The target was a cytochrome c domain-containing protein.

Target sequence: MKIIFYFLVIIIVSSSCNQQAQRTGALQSRIDSLEKKLATTYKPGFGEFMSSIQVHHAKLWFAGKNKNWELADFEIHEIGETLDAIKEYQNEREESKKIDMLKPALDAVNDAIQKKDSSLFNSSYLLLTSTCNNCHKAVNFGFNVVKVPDSPPFSNQAFK

Starting nanobody, numbered sequentially along the chain: QVQLVESGGGLVQAGGSLRLSCAASGRTFSKYSMAWFRQAPGKEREFVAAVRRKGRTLYADSVKGRFTISRDNAKNTVFLQMNSLKPEDTAVYYCAALDSVRFSTDPEDYGYWGQGTQVTVSS

Predicted starting complex, target first:
Amino acid sequence: MKIIFYFLVIIIVSSSCNQQAQRTGALQSRIDSLEKKLATTYKPGFGEFMSSIQVHHAKLWFAGKNKNWELADFEIHEIGETLDAIKEYQNEREESKKIDMLKPALDAVNDAIQKKDSSLFNSSYLLLTSTCNNCHKAVNFGFNVVKVPDSPPFSNQAFK
Amino acid sequence: QVQLVESGGGLVQAGGSLRLSCAASGRTFSKYSMAWFRQAPGKEREFVAAVRRKGRTLYADSVKGRFTISRDNAKNTVFLQMNSLKPEDTAVYYCAALDSVRFSTDPEDYGYWGQGTQVTVSS
Repeated sequence: MKIIFYFLVIIIVSSSCNQQAQRTGALQSRIDSLEKKLATTYKPGFGEFMSSIQVHHAKLWFAGKNKNWELADFEIHEIGETLDAIKEYQNEREESKKIDMLKPALDAVNDAIQKKDSSLFNSSYLLLTSTCNNCHKAVNFGFNVVKVPDSPPFSNQAFK
Repeated sequence: QVQLVESGGGLVQAGGSLRLSCAASGRTFSKYSMAWFRQAPGKEREFVAAVRRKGRTLYADSVKGRFTISRDNAKNTVFLQMNSLKPEDTAVYYCAALDSVRFSTDPEDYGYWGQGTQVTVSS
């Protein structure tokens, strides 16, 4: 009787531990699946990212031209942030592999802004704009040509 | 420019946790991308994690899901929460700062470094 009771207690304890381990494994598998689904559920299109970059590229020019270096700093970092988002959310696309070619031009514009150097800002902005177009050509999107903007993009934005 | 001082290293058993802190000098902290690198004996310095000024993060594959980088711009501090530590995580951990608009995992791009803090994970 005591030996049978001891075996029954051991069996019950072992079953509880094994059942808990199986539930933990199943929960982890569900968590992994849900995290994978979540990572791909909100996935902005490449065109949506490029529209955001276009806005910041235009605002950046007028910020730097008006020597609003705080706004220029904000705008160049928004471009960089959006490019990093492309690498995260569009990593399977050939286009996302090409955006690293912008790094020298982005660094040059950032350097000009930190130095508050208008001449360097103008030349590095032209390099950035040219590099944007070279990236477009490299991914067979050369029909989409970006230029230095002629006018501010928004009538309700101050640049001074 | 910016000065960086790490703390929170030590000896911990495998499966344990540590929280590293990096105190940065000056008001310029908020403009930098902050990163953690590590260097094991006889190996090259390798990227661990980075956080942009606005909180976007990047992790090395070897630490993803176990480590969490965060920053507190009000306190000029960056943190590395290290969970589920393994013996291969043993290294000197360095805080680094980069004035760039993009992430970088290349230690040569980082202009400012701390002195490092030792993390030892025993089996």

Every structure and effect described here was predicted by computer, and none was confirmed by experiment.

The first mutant carried F103→Y/D109→H in the binder's CDR3. F103 had rested against target D84 and hydrogen-bonded to it through the backbone, while D109 had only grazed target K103. The modelled interaction became much weaker than that of the starting design, which remained the current lead. The mutant could not be placed reliably on the target, so no contacts explained the loss.

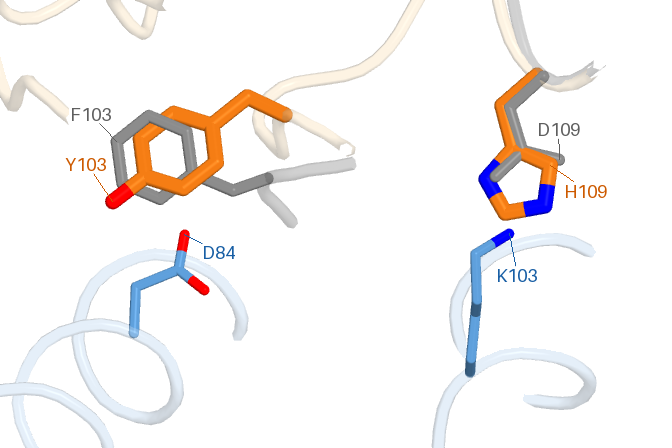
F103→Y/D109→H laid onto the earlier design's pose near target D84 and K103, with old side chains gray, new ones orange and target residues blue. In every panel, a dashed line is a polar contact in that particular model; some don't hold up in repeat predictions, and the text doesn't count them.

R53→S/R102→Q replaced two binder arginines. R53, in CDR2, had formed a salt bridge with target D73 and both leaned on and hydrogen-bonded to H77. R102, in CDR3, had lain across target G80, L83, D84 and L106, pairing its charge with D84 and D100. A large predicted loss followed, with no dependable pose. Removing two positive charges from an acidic surface was a plausible cause.

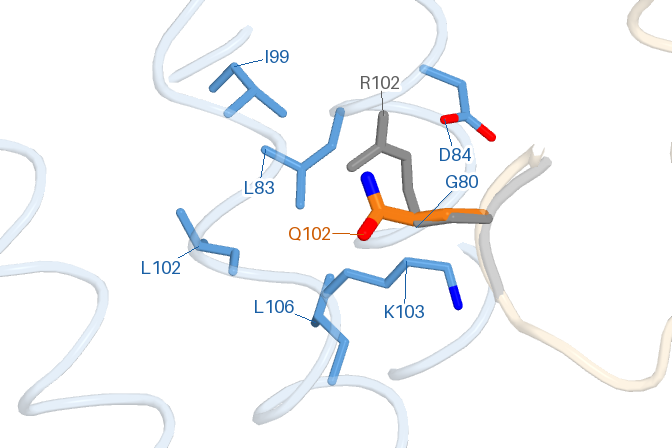
Binder R102→Q among target G80, L83, D84, I99, L102, K103 and L106.

In D99→Y/R102→K, binder D99 had only brushed target N110 and Q114, while R102 had bridged to target D84 and D100. This mutant also gave a far weaker modelled interaction, and its position was uncertain. Keeping a positive charge at 102 was evidently not enough, although the bulky tyrosine may have contributed.

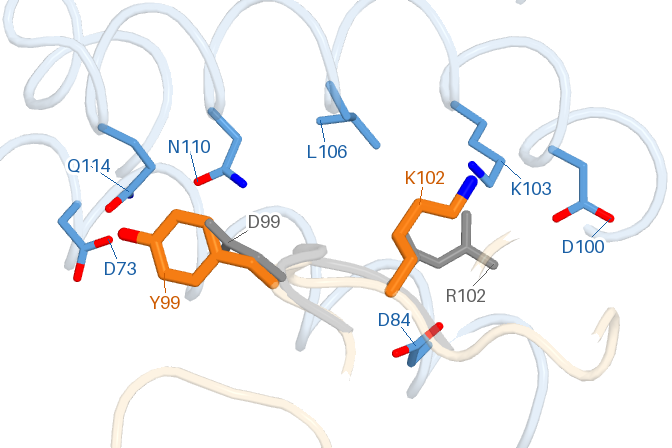
D99→Y/R102→K laid onto the earlier design's pose, with target D73, D84, D100, K103, L106, N110 and Q114.

R56→K/R102→F combined an aromatic ring at 102 with a swap in CDR2, where R56 had run along target E81, D84 and A85 and formed salt bridges with E81 and E88. The result was a predicted loss. F102 settled against target L83, K103 and L106, but K56 held no lasting contact, and binder R52 lost its bridge to target E81 while pressing onto D84. The ring seemed to be accommodated, so the cost may have lain in the missing charge pairs.

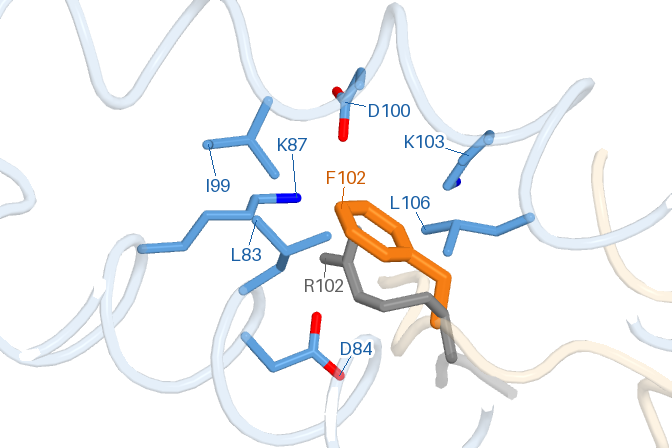
Binder R102→F beside target L83, D84, K87, I99, D100, K103 and L106.

R53→N/V101→Y changed the arginine that had held target D73 and H77, along with a valine that had nestled among target I76, H77, G80, L106 and N110. The modelled interaction weakened sharply, and no trustworthy arrangement emerged. Tyrosine may have been too large for the valine's site, and asparagine could not supply a salt bridge.

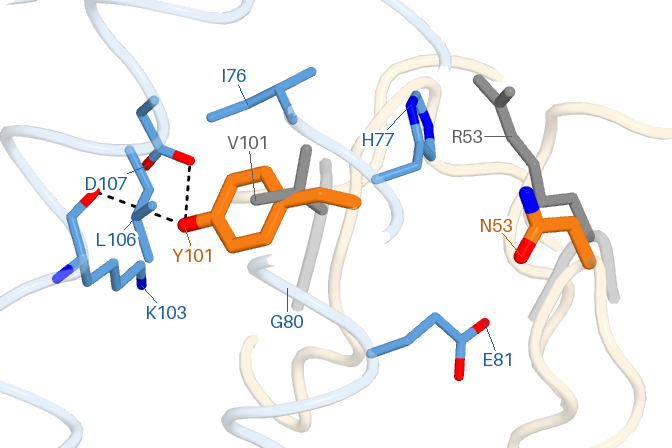
Binder R53→N/V101→Y with target I76, H77, G80, E81, K103, L106 and D107.

Next came R52→Y/R102→G. Binder R52 had paired with target E81 and D84, and R102 had covered the patch around target L83 and L106. The prediction was a loss. Y52 lay against E81 and D84 and hydrogen-bonded to D84, which G102 scarcely reached. Binder K54 gained contact with target F74 and V101 a backbone hydrogen bond to target K103, but R56 lost its bridge to E81. These additions probably could not repay the lost salt bridges and the uncovered patch.

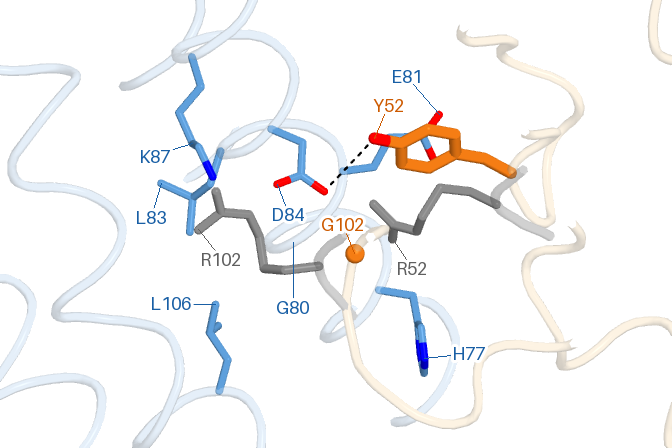
Binder R52→Y/R102→G with target H77, G80, E81, L83, D84, K87 and L106.

R52→K/D99→N altered the arginine that had bridged to target E81 and D84 and the aspartate at the edge of target N110 and Q114. The modelled interaction got stronger, and this mutant became the current lead. K52 kept both salt bridges and fitted against E81, while N99 hydrogen-bonded to N110. Removing a negative charge near an acidic target may also have helped, though neither swap was tested alone.

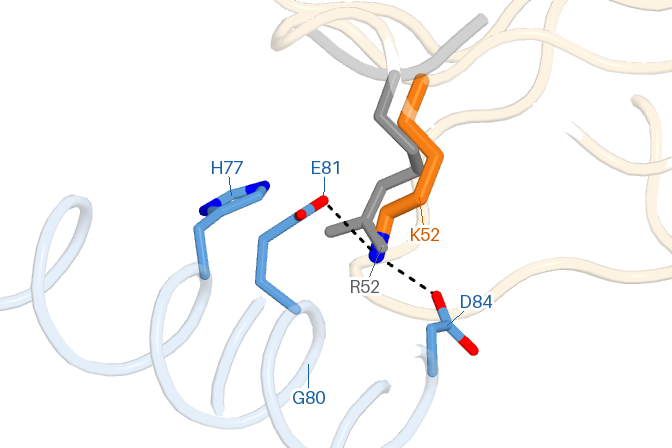
Binder R52→K facing target H77, G80, E81 and D84.

R53→T/V101→L shortened the binder's link to target D73 and H77 and enlarged the residue seated by target I76, G80 and L106. It brought a predicted loss. T53 only skimmed H77. L101 kept the valine's neighbours apart from G80 and added a backbone hydrogen bond to target D107. Amid other shifts, binder N99 lost its hydrogen bond to N110 and binder D109 a salt bridge to target K103. The missing D73 bridge and a displaced CDR3 were both plausible causes.

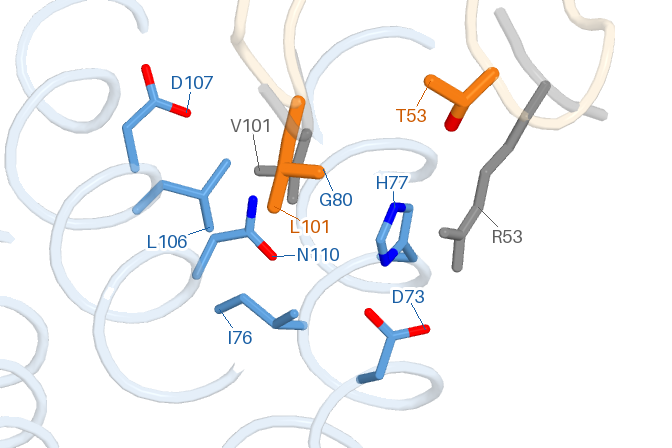
Binder R53→T/V101→L with target D73, I76, H77, G80, L106, D107 and N110.

K31→P/R102→P put prolines at a CDR1 position with no stable target contact and at the CDR3 position that had reached target L83, D84, D100 and L106. The modelled interaction was much weaker. P31 stayed off the target, and P102 met only target K103. Binder Y32 reached target H77, V101 left G80 and bonded to D107 through its backbone, and N99 let go of N110. Proline restricts the backbone and may have distorted either loop.

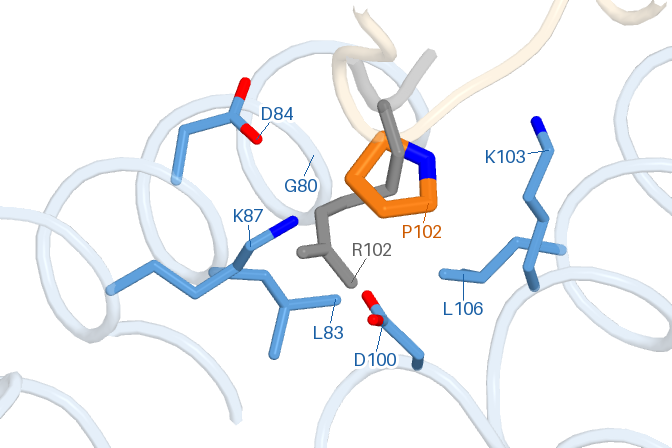
Binder R102→P among target G80, L83, D84, K87, D100, K103 and L106.

R102→K/F103→L changed neighbouring binder residues that had both engaged target D84, one by a salt bridge and the other by a backbone hydrogen bond. The predicted loss was large. With no reliable pose to inspect, a disturbed hold on D84 was only a guess.

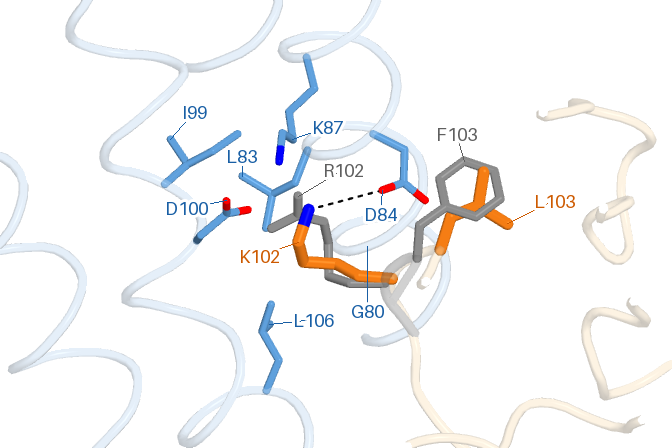
Binder R102→K/F103→L with target G80, L83, D84, K87, I99, D100 and L106.

R102→K/S104→G paired the same lysine swap with removal of a serine side chain that had lightly touched target K103. Again the modelled interaction fell far below that of the current lead. K102 turned to target D107, abandoning the arginine's site, and G104 made no consistent contact. Binder R56, N99 and V101 lost contacts with target A85, N110 and G80, respectively. The lysine's new partner, or the added flexibility of glycine, may have drawn the loop out of place.

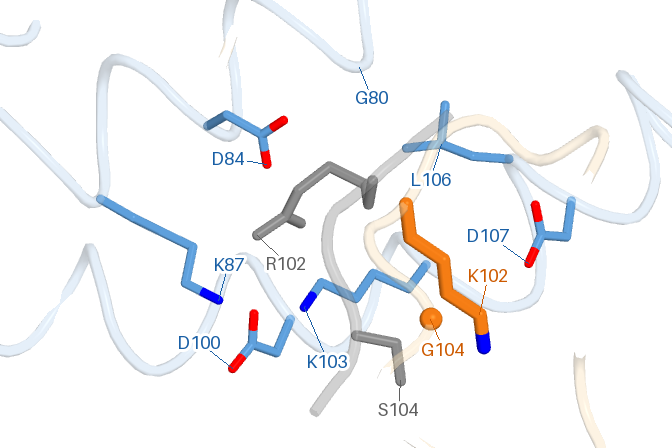
Binder R102→K/S104→G with target G80, D84, K87, D100, K103, L106 and D107.

R53→K/R102→S revisited the arginines that had bridged to target D73 and to target D84 and D100. A heavy predicted loss resulted. K53 kept the D73 bridge and still lay against H77, but without the hydrogen bond, and S102 touched only target K103. Binder K54 gained contact with target E81, while V101 left G80 and F103 lost its backbone bond to D84. Both loops appeared less well anchored.

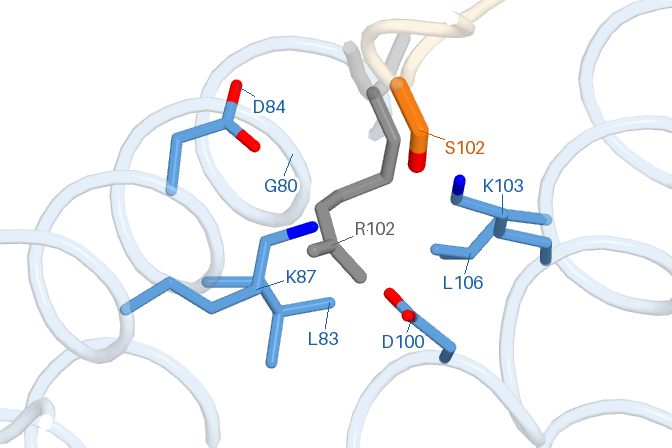
Binder R102→S near target G80, L83, D84, K87, D100, K103 and L106.

S33→T/S100→G changed two binder serines. S33, in CDR1, had made no regular contact, and S100 had hydrogen-bonded to target D107. This was a predicted gain, and both swaps joined K52 and N99 in the current lead. T33 remained clear of the target, while the G100 backbone hydrogen-bonded to target H77 and N99 lost its bond to N110. Glycine may have let the loop bend toward H77, though an indirect effect of T33 could not be excluded.

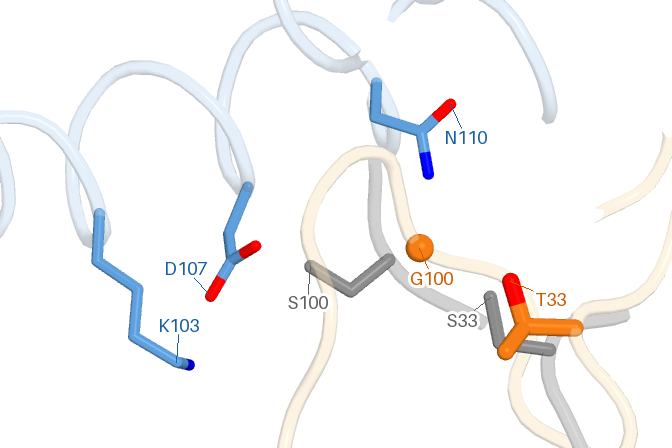
Binder S33→T/S100→G with target K103, D107 and N110.

R102→T/F103→M replaced the arginine spanning target L83, D84 and D100 and the phenylalanine resting on D84. The modelled interaction was essentially unchanged, and the current lead was kept. T102 contacted target G80 and L83, and M103 preserved the backbone bond to D84. Binder R56 moved against D84, while V101 drew away from H77 and G80. In this setting, neither the salt bridges at 102 nor the ring at 103 seemed essential.

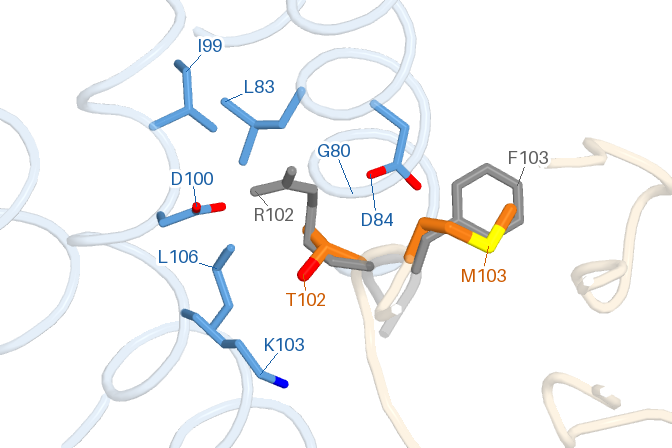
Binder R102→T/F103→M with target G80, L83, D84, I99, D100, K103 and L106.

V101→S/R102→K altered the adjacent binder residues that had together covered target I76, G80, L83 and L106. The modelled interaction became far weaker, and the complex had no credible pose. Serine would be a poor match for that nonpolar surface, but lysine at 102 had accompanied large losses before, so either could have been responsible.

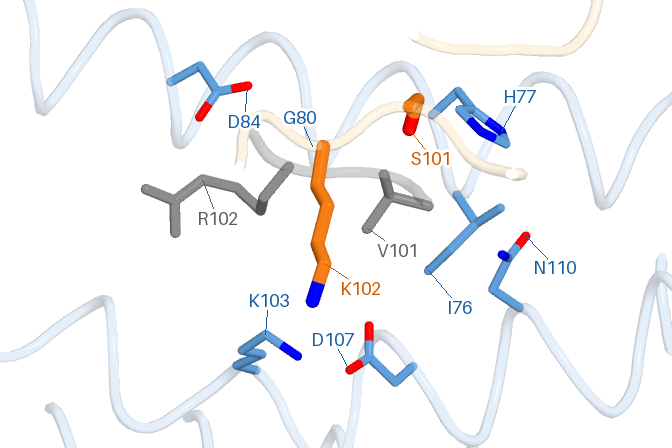
V101→S/R102→K laid onto the earlier design's pose, with target I76, H77, G80, D84, K103, D107 and N110.

R53→L/G100→Y changed two binder residues that had hydrogen-bonded to target H77, with R53 also bridging to D73. The outcome was a large predicted loss. L53 found no lasting partner, and Y100 lay against target K103 instead of bonding to H77. Binder K52 eased away from target E81 as R56 gained contact with D84. Releasing D73 and H77 together was the likely cost.

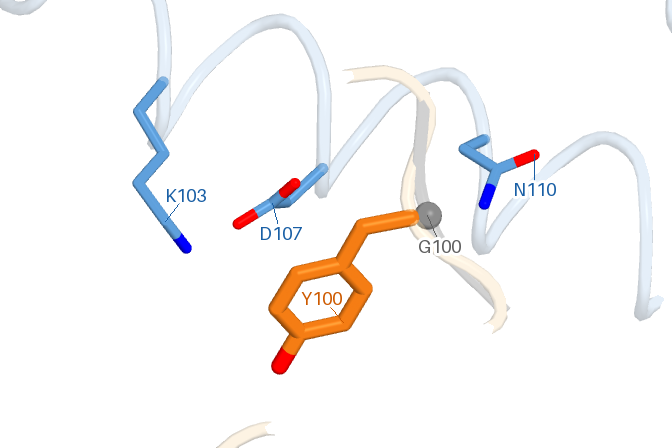
Binder G100→Y beside target K103, D107 and N110.

In L98→V/R102→L, binder L98 had made no persistent contact, while R102 had crossed target G80, L83 and L106 and bridged to D84 and D100. The modelled interaction strengthened, making this the current lead. V98 stayed off the target, and L102 fitted against G80, L83, K103 and L106. Binder N99 regained its hydrogen bond to target N110, although V101 lost contact with H77 and G80. Leucine probably suited this largely nonpolar patch well enough to offset the salt bridges, but V98 may also have helped by reshaping the loop.

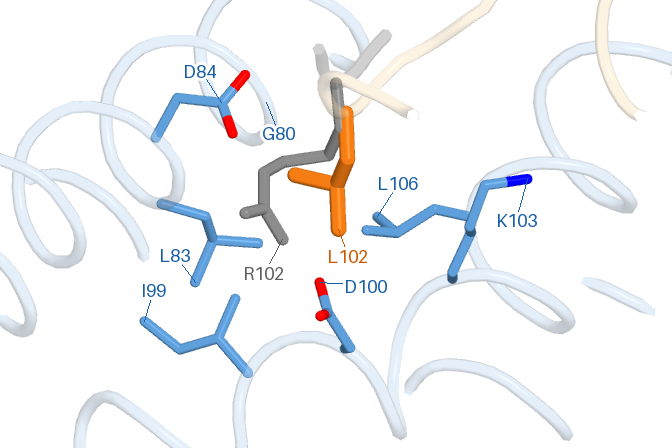
Binder R102→L among target G80, L83, D84, I99, D100, K103 and L106.

R53→K/L102→R exchanged the arginine at target D73 and H77 for lysine and put arginine back where leucine had covered target L83 and L106. A large predicted loss ensued. R102 recovered its bridges to D84 and D100, and K53 kept the D73 bridge but lacked the hydrogen bond to H77. Binder N99 lost its bond to N110, while R56 gained contact with E81. Since earlier leads had tolerated R102, the lysine probably bore part of the cost.

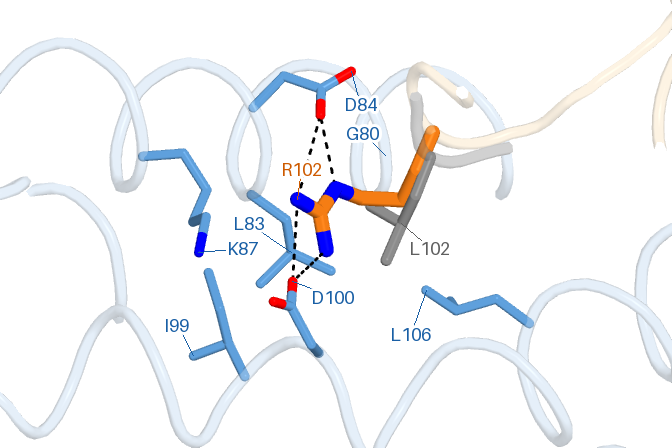
Binder L102→R among target G80, L83, D84, K87, I99, D100 and L106.

The best design overall carried S33→T/R52→K/L98→V/D99→N/S100→G/R102→L. Its interface was predicted with confidence, and its modelled interaction was far stronger than that of the starting nanobody.

Final sequence: QVQLVESGGGLVQAGGSLRLSCAASGRTFSKYTMAWFRQAPGKEREFVAAVKRKGRTLYADSVKGRFTISRDNAKNTVFLQMNSLKPEDTAVYYCAAVNGVLFSTDPEDYGYWGQGTQVTVSS

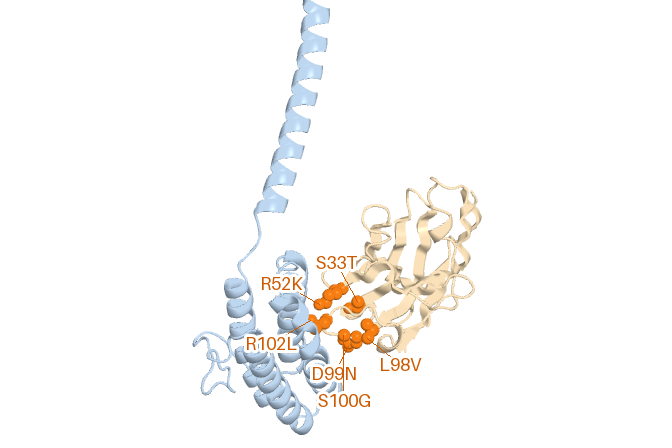
The whole final complex, with the target pale blue, the binder pale orange and side chains that differ from the start shown as orange spheres.

The predictions favored a positively charged CDR2 facing the target's acidic helix: binder K52 at E81 and D84, R53 at D73 and H77, K54 at E78, and R56 at E81 and E88. Lysine served at 52, but position 53 appeared to need arginine, which combined the salt bridge with a hydrogen bond to H77. Every mutant that replaced it gave a predicted loss, though always alongside another swap.

In CDR3, the predictions favored asparagine at 99 for target N110, glycine at 100 for a backbone bond to target H77, and the aliphatic V101 and L102 over the nonpolar surface of target I76, G80, L83 and L106. Binder F103 held target D84 through a backbone bond that methionine could also supply, and binder D109 paired with target K103. The swaps to avoid, with the caution that all were tried in pairs, were those that removed positive charge from CDR2, replaced V101, put a bulky ring at 100, or placed lysine, proline, glutamine, serine or glycine at 102.